# Fitting an antibody to a DUF5659 domain

The surface we are looking at is a patch of strands and loops with a helix at its edge, where exposed hydrophobic side chains lie among acidic ones, near a short basic loop. It belongs to a DUF5659 domain-containing protein from Bacteria candidate phyla, and an antibody Fv covers it.

Here is the target: MTITMKQQELNTDYYLTSDLAIATALSLWQPIEEINKSNPRKAVFVFKKNKQLNELVEAYFRNELTVSPQTYFNQLRTIKSRLYSEDQT

And here is our starting antibody: VH: QVQLRESGPGLVKPSQTLSLTCTVSGDSITGGNLYWNWIRQRPGRGLEWIGYIHYSGDTFYNPSLRSRIAISLETAKNQLSLRLSSVSAADTAIYYCARGYTERYYVPLYAPLDFWGQGTLVTVSS VL: DIQMTQSPSSLSASVGDRVTITCRASHNIYDALNWYQQKPGKAPKLLIYARNNLQSGVPSRFSGSGSRTDFTLTISSLQPEDFAAYYCQQVFGHNRTFGQGTRLEIK

All structures and binding effects are computed, not measured, so they may be mistaken. Antibody residues carry HC or LC, for heavy or light chain, and unlabelled residues are the target's. Numbering runs sequentially along each chain. We compare each mutant with the current lead, initially the starting antibody.

## Mutant 1

We change HC Y to M at position 105, LC N to V at 52 and LC N to W at 53. Predicted affinity falls sharply. Originally, HC Y105 touches Q7 and F61, while both LC asparagines meet N11. The mutant cannot be placed reliably, so its contacts offer no explanation.

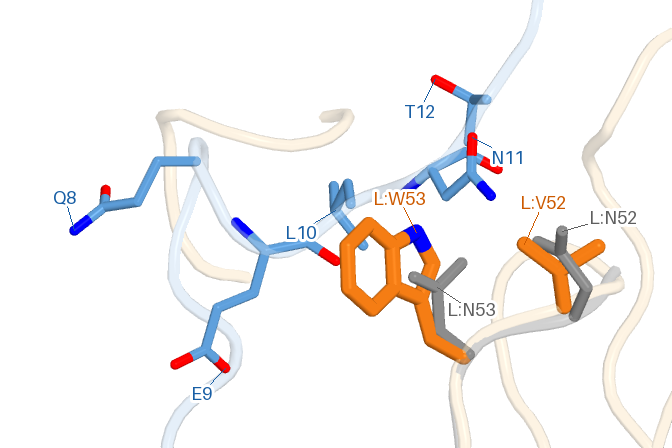
LC V52 and LC W53 overlaid on the earlier pose near L10 and N11, with old side chains gray, new ones orange and target residues blue. The close-ups each come from a single predicted structure, whose polar contacts are dashed; a bond that most other predictions lack is treated as absent in the text.

## Mutant 2

Three LC mutations, Y to G at position 49, N to Y at 53 and S to T at 56, are predicted to be harmful. Glycine gives up the ring's contacts with M5 and L10. LC Y53 reaches M5 but loses L10 and a hydrogen bond to the N11 backbone. Uncovering this loop is a plausible cost.

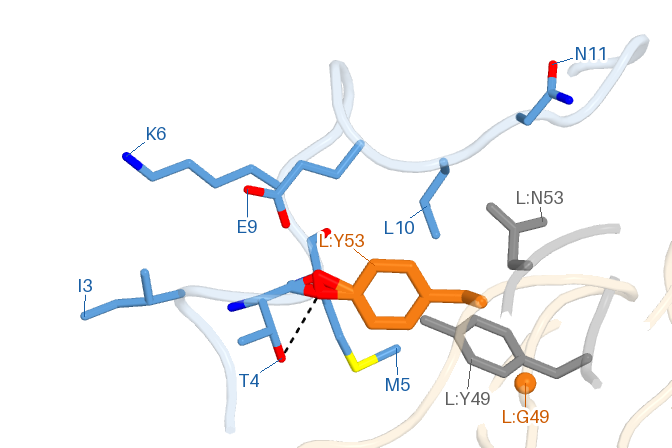
LC G49 and LC Y53, with M5, L10 and N11.

## Mutant 3

Now we take Y to R at both HC position 105 and LC position 49, and predicted affinity rises. The pose shifts. HC R105 keeps the backbone hydrogen bond to Y15 and lies against E9, V57 and F61, while LC R49 retains L10 but leaves M5. Arginine's long stem and positive tip may suit this greasy, acidic surface, though neither mutation is tested alone. Both carry forward.

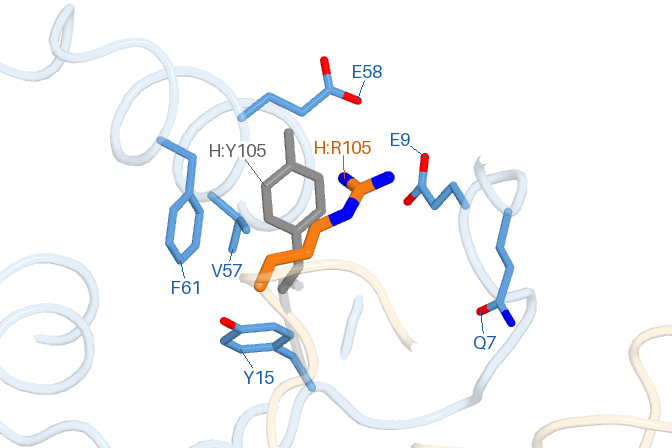
HC Y to R at 105, with E9, Y15, V57 and F61.

## Mutant 4

HC D to N at position 27 with LC A to I at 50 leaves predicted affinity about level. HC 27 makes no lasting contact either way. The isoleucine adds T12 to its L10 contact, but hydrogen bonds to N36 and Y14 disappear elsewhere, perhaps cancelling the gain. We keep neither.

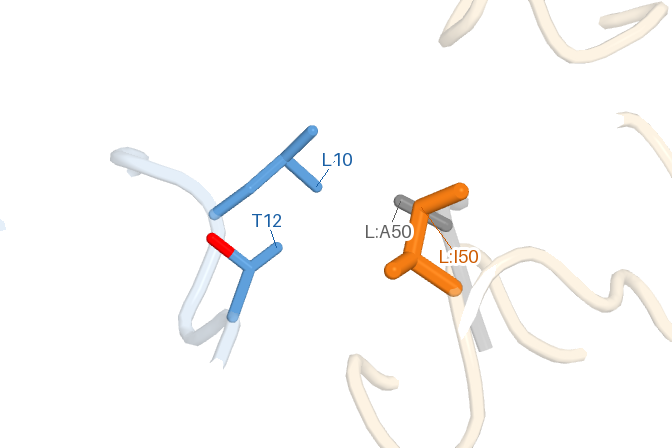
LC A to I at 50, with L10 and T12.

## Mutant 5

With HC R to Y at position 105, HC L to T at 109 and LC R to H at 51, predicted affinity falls. The tyrosine still meets V57 and F61, and the threonine still meets L16, though with less hydrophobic surface. Histidine loses the salt bridge from LC R51 to D13, a likely contributor.

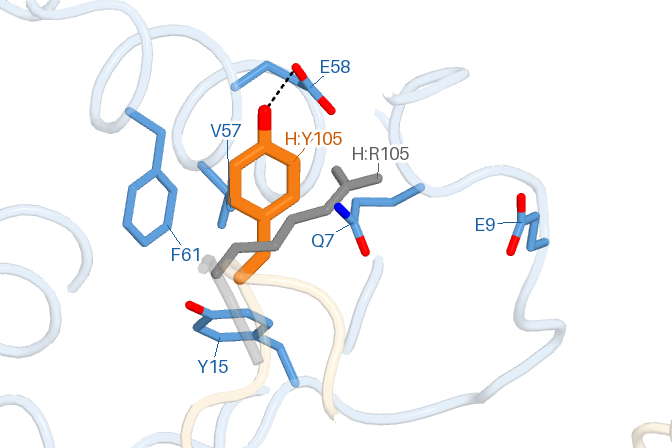
HC R to Y at 105, with V57, E58 and F61.

## Mutant 6

HC D to K at position 27 plus HC Y to H at 106 is predicted to be harmless, and the current lead stands. HC 27 stays off the target. Histidine still rests on L10 and Y15 without tyrosine's hydrogen bond to the L10 backbone, suggesting that bond is dispensable.

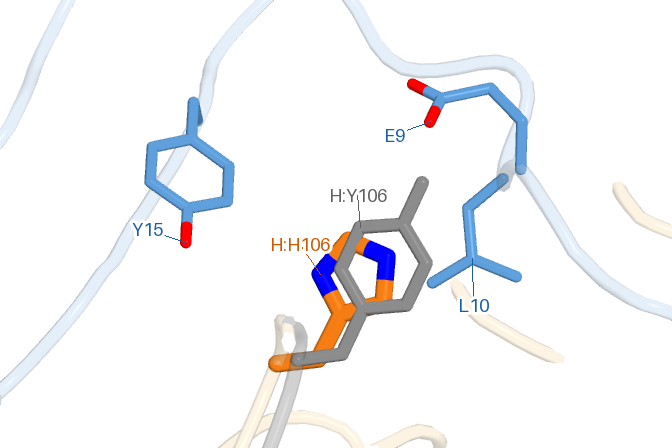
HC Y to H at 106, with L10 and Y15.

## Mutant 7

Next come HC R to I at position 105, HC L to F at 109 and LC Y to W at 30. Predicted affinity hardly moves, and none is kept. In a shifted pose, HC F109 reaches beyond L16 to T17, S18 and V44. However, HC I105 disengages and LC W30 loses the hydrogen bond to N36, so gains and losses may balance.

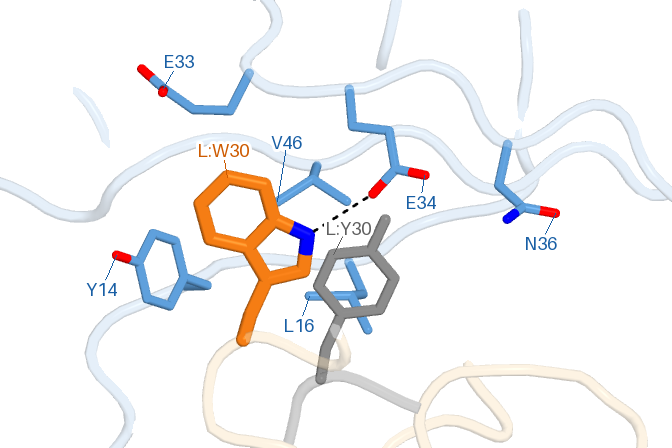
LC Y to W at 30, with Y14, E34, N36 and V46.

## Mutant 8

Pairing HC R to F at position 104 with LC N to H at 52 is predicted to be harmful. Phenylalanine preserves the F61 contact, and histidine gains a hydrogen bond to the N11 backbone. The cost may lie elsewhere: LC D31 and LC R68 lose their hydrogen bonds to Y14, and HC R105 leaves F61.

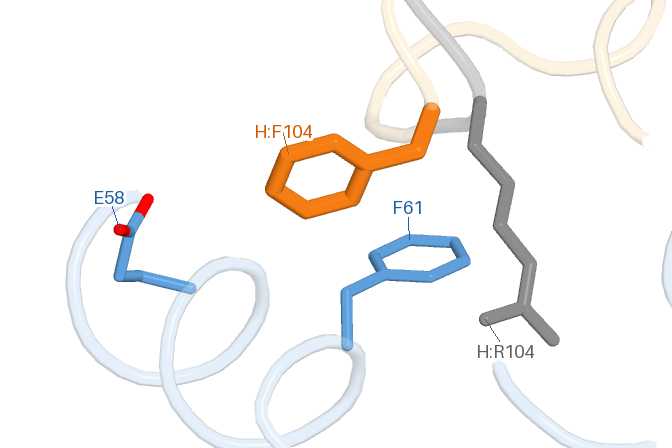
HC R to F at 104, with E58 and F61.

## Mutant 9

For HC Y to F at position 106 and LC R to Q at 49, predicted affinity holds steady, so the current lead stays. Phenylalanine leaves L10 and only grazes Y15, again suggesting a tolerant position. Glutamine covers L10 as arginine does, so charge at LC 49 seems unnecessary.

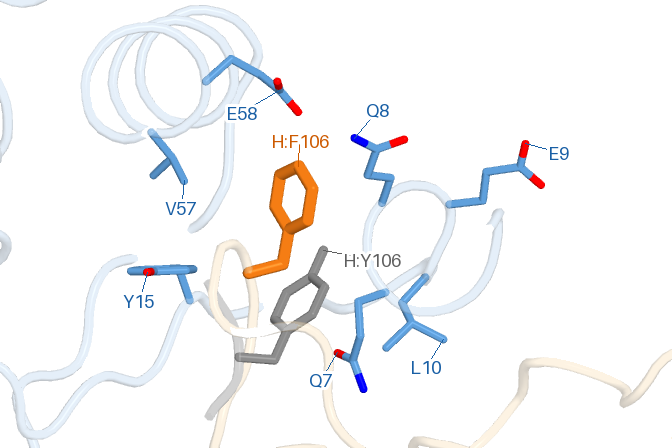
HC Y to F at 106, with L10 and Y15.

## Mutant 10

On the LC we change Y to L at position 30, G to L at 93 and H to W at 94. Predicted affinity falls. The antibody shifts, with the latter two settling against S38, N39 and K42. LC L30 keeps Y14 and V46 but loses L16 and, lacking a hydroxyl, the hydrogen bonds to E34 and N36. Those losses may outweigh the added packing.

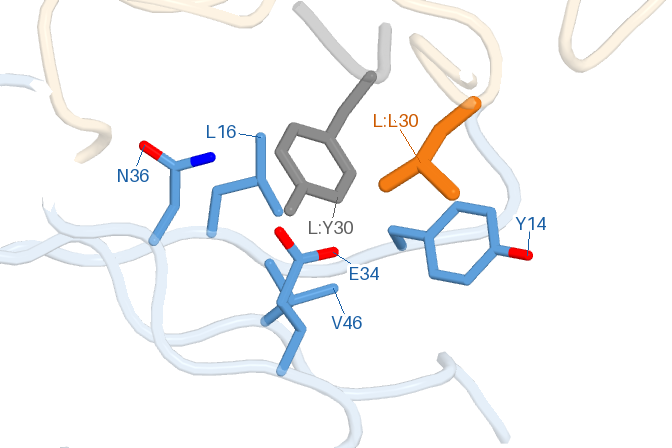
LC Y to L at 30, with Y14, E34, N36 and V46.

## Mutant 11

HC E to K at position 103 together with HC R to P at 105 is predicted to be harmful. Lysine forms a salt bridge with E58, but the pose moves and HC 105 loses its hold, including the backbone bond to Y15. Proline, rigid and without an amide hydrogen, may distort this loop.

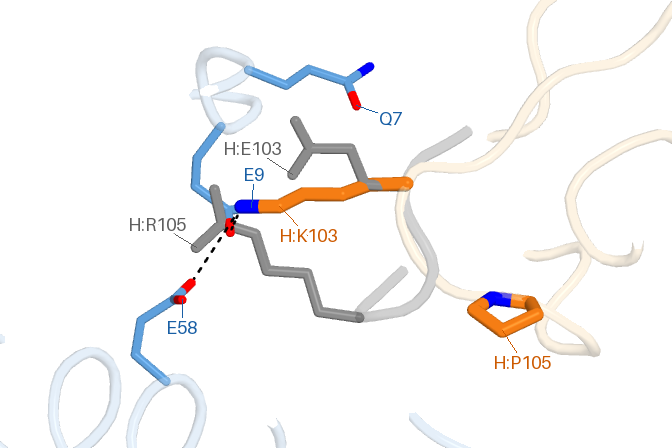
HC K103 and HC P105 near Q7, E9 and E58, with the old binder overlaid on the new pose.

## Mutant 12

Here we have HC R to K at position 105, HC Y to T at 110 and LC H to M at 27, and predicted affinity falls. Lysine gains a salt bridge to E58, and methionine meets S38. But where HC Y110 spans L10 and L16, the small threonine only brushes L10. Lost hydrophobic cover may be responsible.

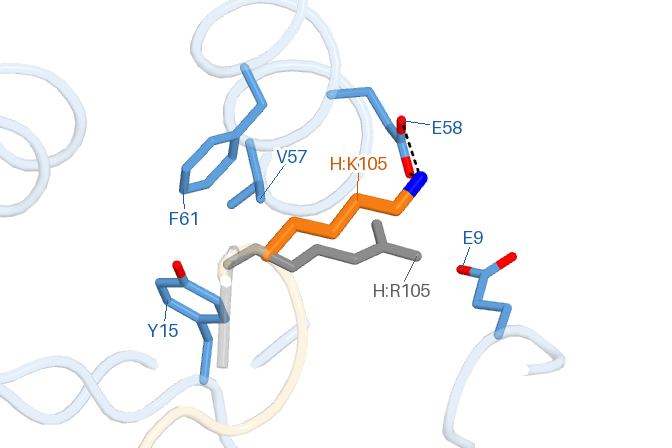
HC R to K at 105, with V57, E58 and F61.

## Mutant 13

We combine HC L to F at position 109 with LC H to Y at 94. Predicted affinity rises sharply. Leucine touches only L16, whereas phenylalanine covers L16, T17 and V44, plausibly fitting the strand surface better. LC Y94 rests against R41, where histidine merely skims N39 and K42. HC F109 also appears in the neutral mutant 7, so its company seems to matter. This becomes the current lead.

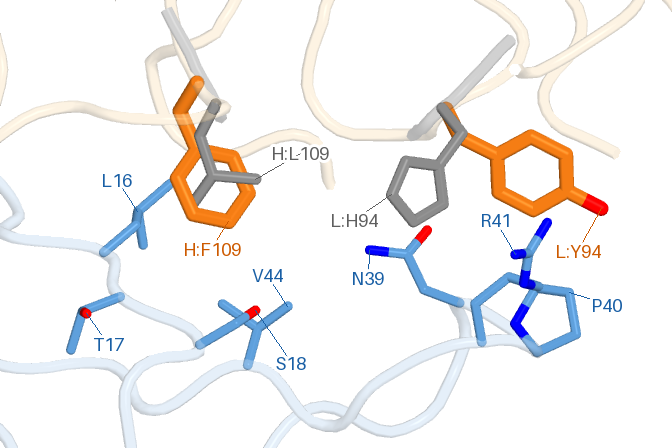
HC F109 and LC Y94, with L16, T17, R41 and V44.

## Mutant 14

Three HC mutations, F to W at position 60, V to Y at 107 and P to L at 108, are predicted to be helpful. Tryptophan keeps the R41 contact, and HC 108 stays off the target. Unlike valine, HC Y107 reaches T17 and D19 and hydrogen-bonds to T17. That is the most visible gain, though we cannot isolate it. All three carry forward.

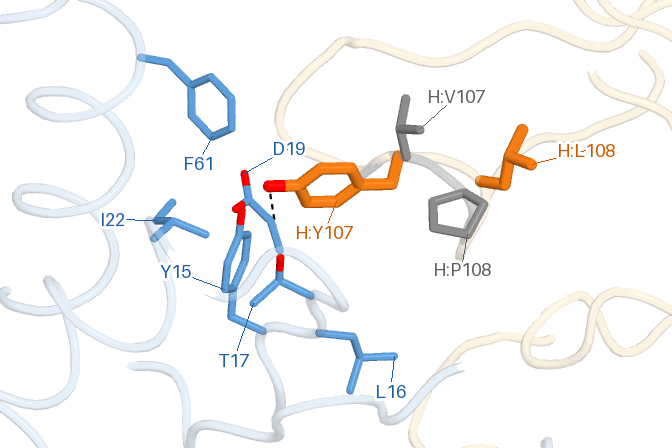
HC Y107 and HC L108, with T17 and D19.

## Mutant 15

When we revert HC R to Y at position 105 and LC Y to H at 94, predicted affinity falls. In the current lead, LC Y94 lies against N39 and K42 and hydrogen-bonds to K42; histidine scarcely reaches either. HC Y105 adds a hydrogen bond to E58, but its neighbours lose theirs to L10 and T17. Either reversion could be responsible.

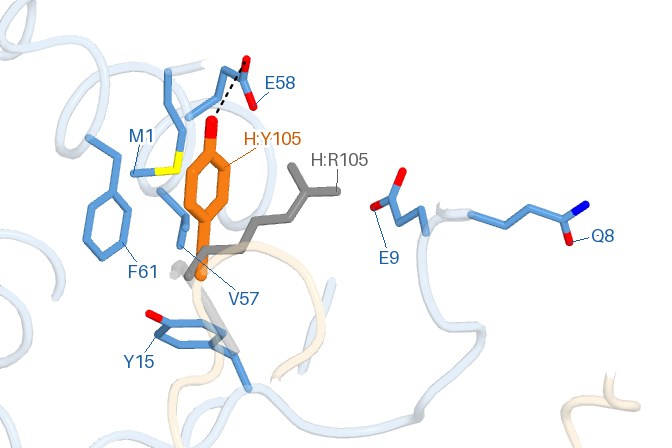
HC R to Y at 105, with Y15, E58 and F61.

## Mutant 16

HC R to H at position 105 with HC F to A at 115 is predicted to be harmful. Histidine preserves the contacts with Y15, V57 and F61, but alanine cannot reach I3 as the ring does. HC Y107 also loses its hydrogen bond to T17. New salt bridges from HC R104 to E9 and E58 apparently fail to compensate.

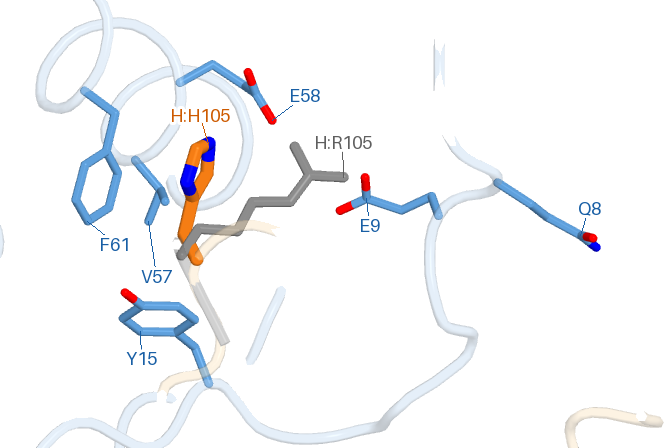
HC R to H at 105, with Y15, V57 and F61.

## What this target wants

Our best design is mutant 14, with predicted affinity far above the start and a confidently modelled interface. It carries HC W60, HC R105, HC Y107, HC L108, HC F109, LC R49 and LC Y94.

Here is its sequence: VH: QVQLRESGPGLVKPSQTLSLTCTVSGDSITGGNLYWNWIRQRPGRGLEWIGYIHYSGDTWYNPSLRSRIAISLETAKNQLSLRLSSVSAADTAIYYCARGYTERRYYLFYAPLDFWGQGTLVTVSS VL: DIQMTQSPSSLSASVGDRVTITCRASHNIYDALNWYQQKPGKAPKLLIRARNNLQSGVPSRFSGSGSRTDFTLTISSLQPEDFAAYYCQQVFGYNRTFGQGTRLEIK

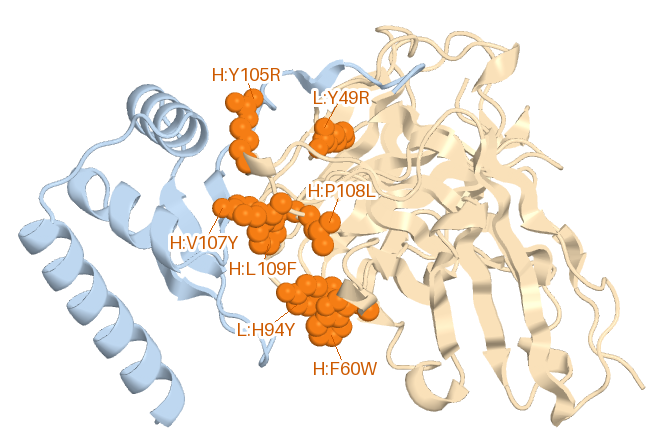
The final complex, with the target pale blue, the binder pale orange and the changed side chains as orange spheres.

Because mutations always come in groups, our lessons are inferences. The predictions favor aromatic cover over L16 and its strand neighbours, from HC F109, LC F92 and LC Y30. They favor tyrosine where a ring can both pack and hydrogen-bond: HC 107 at T17, LC 94 at K42, and LC 30 at E34 and N36. Around that core, they favor arginine at HC 105 against the helix and at LC 51 beside D13, with large rings at HC 110 and HC 115 to cover L10 and I3.

HC 27 and HC 106 appear tolerant of the changes tried. The predictions discourage proline at HC 105, glycine at LC 49, shrinking the contacting rings to small side chains, and trading established packing for a new salt bridge.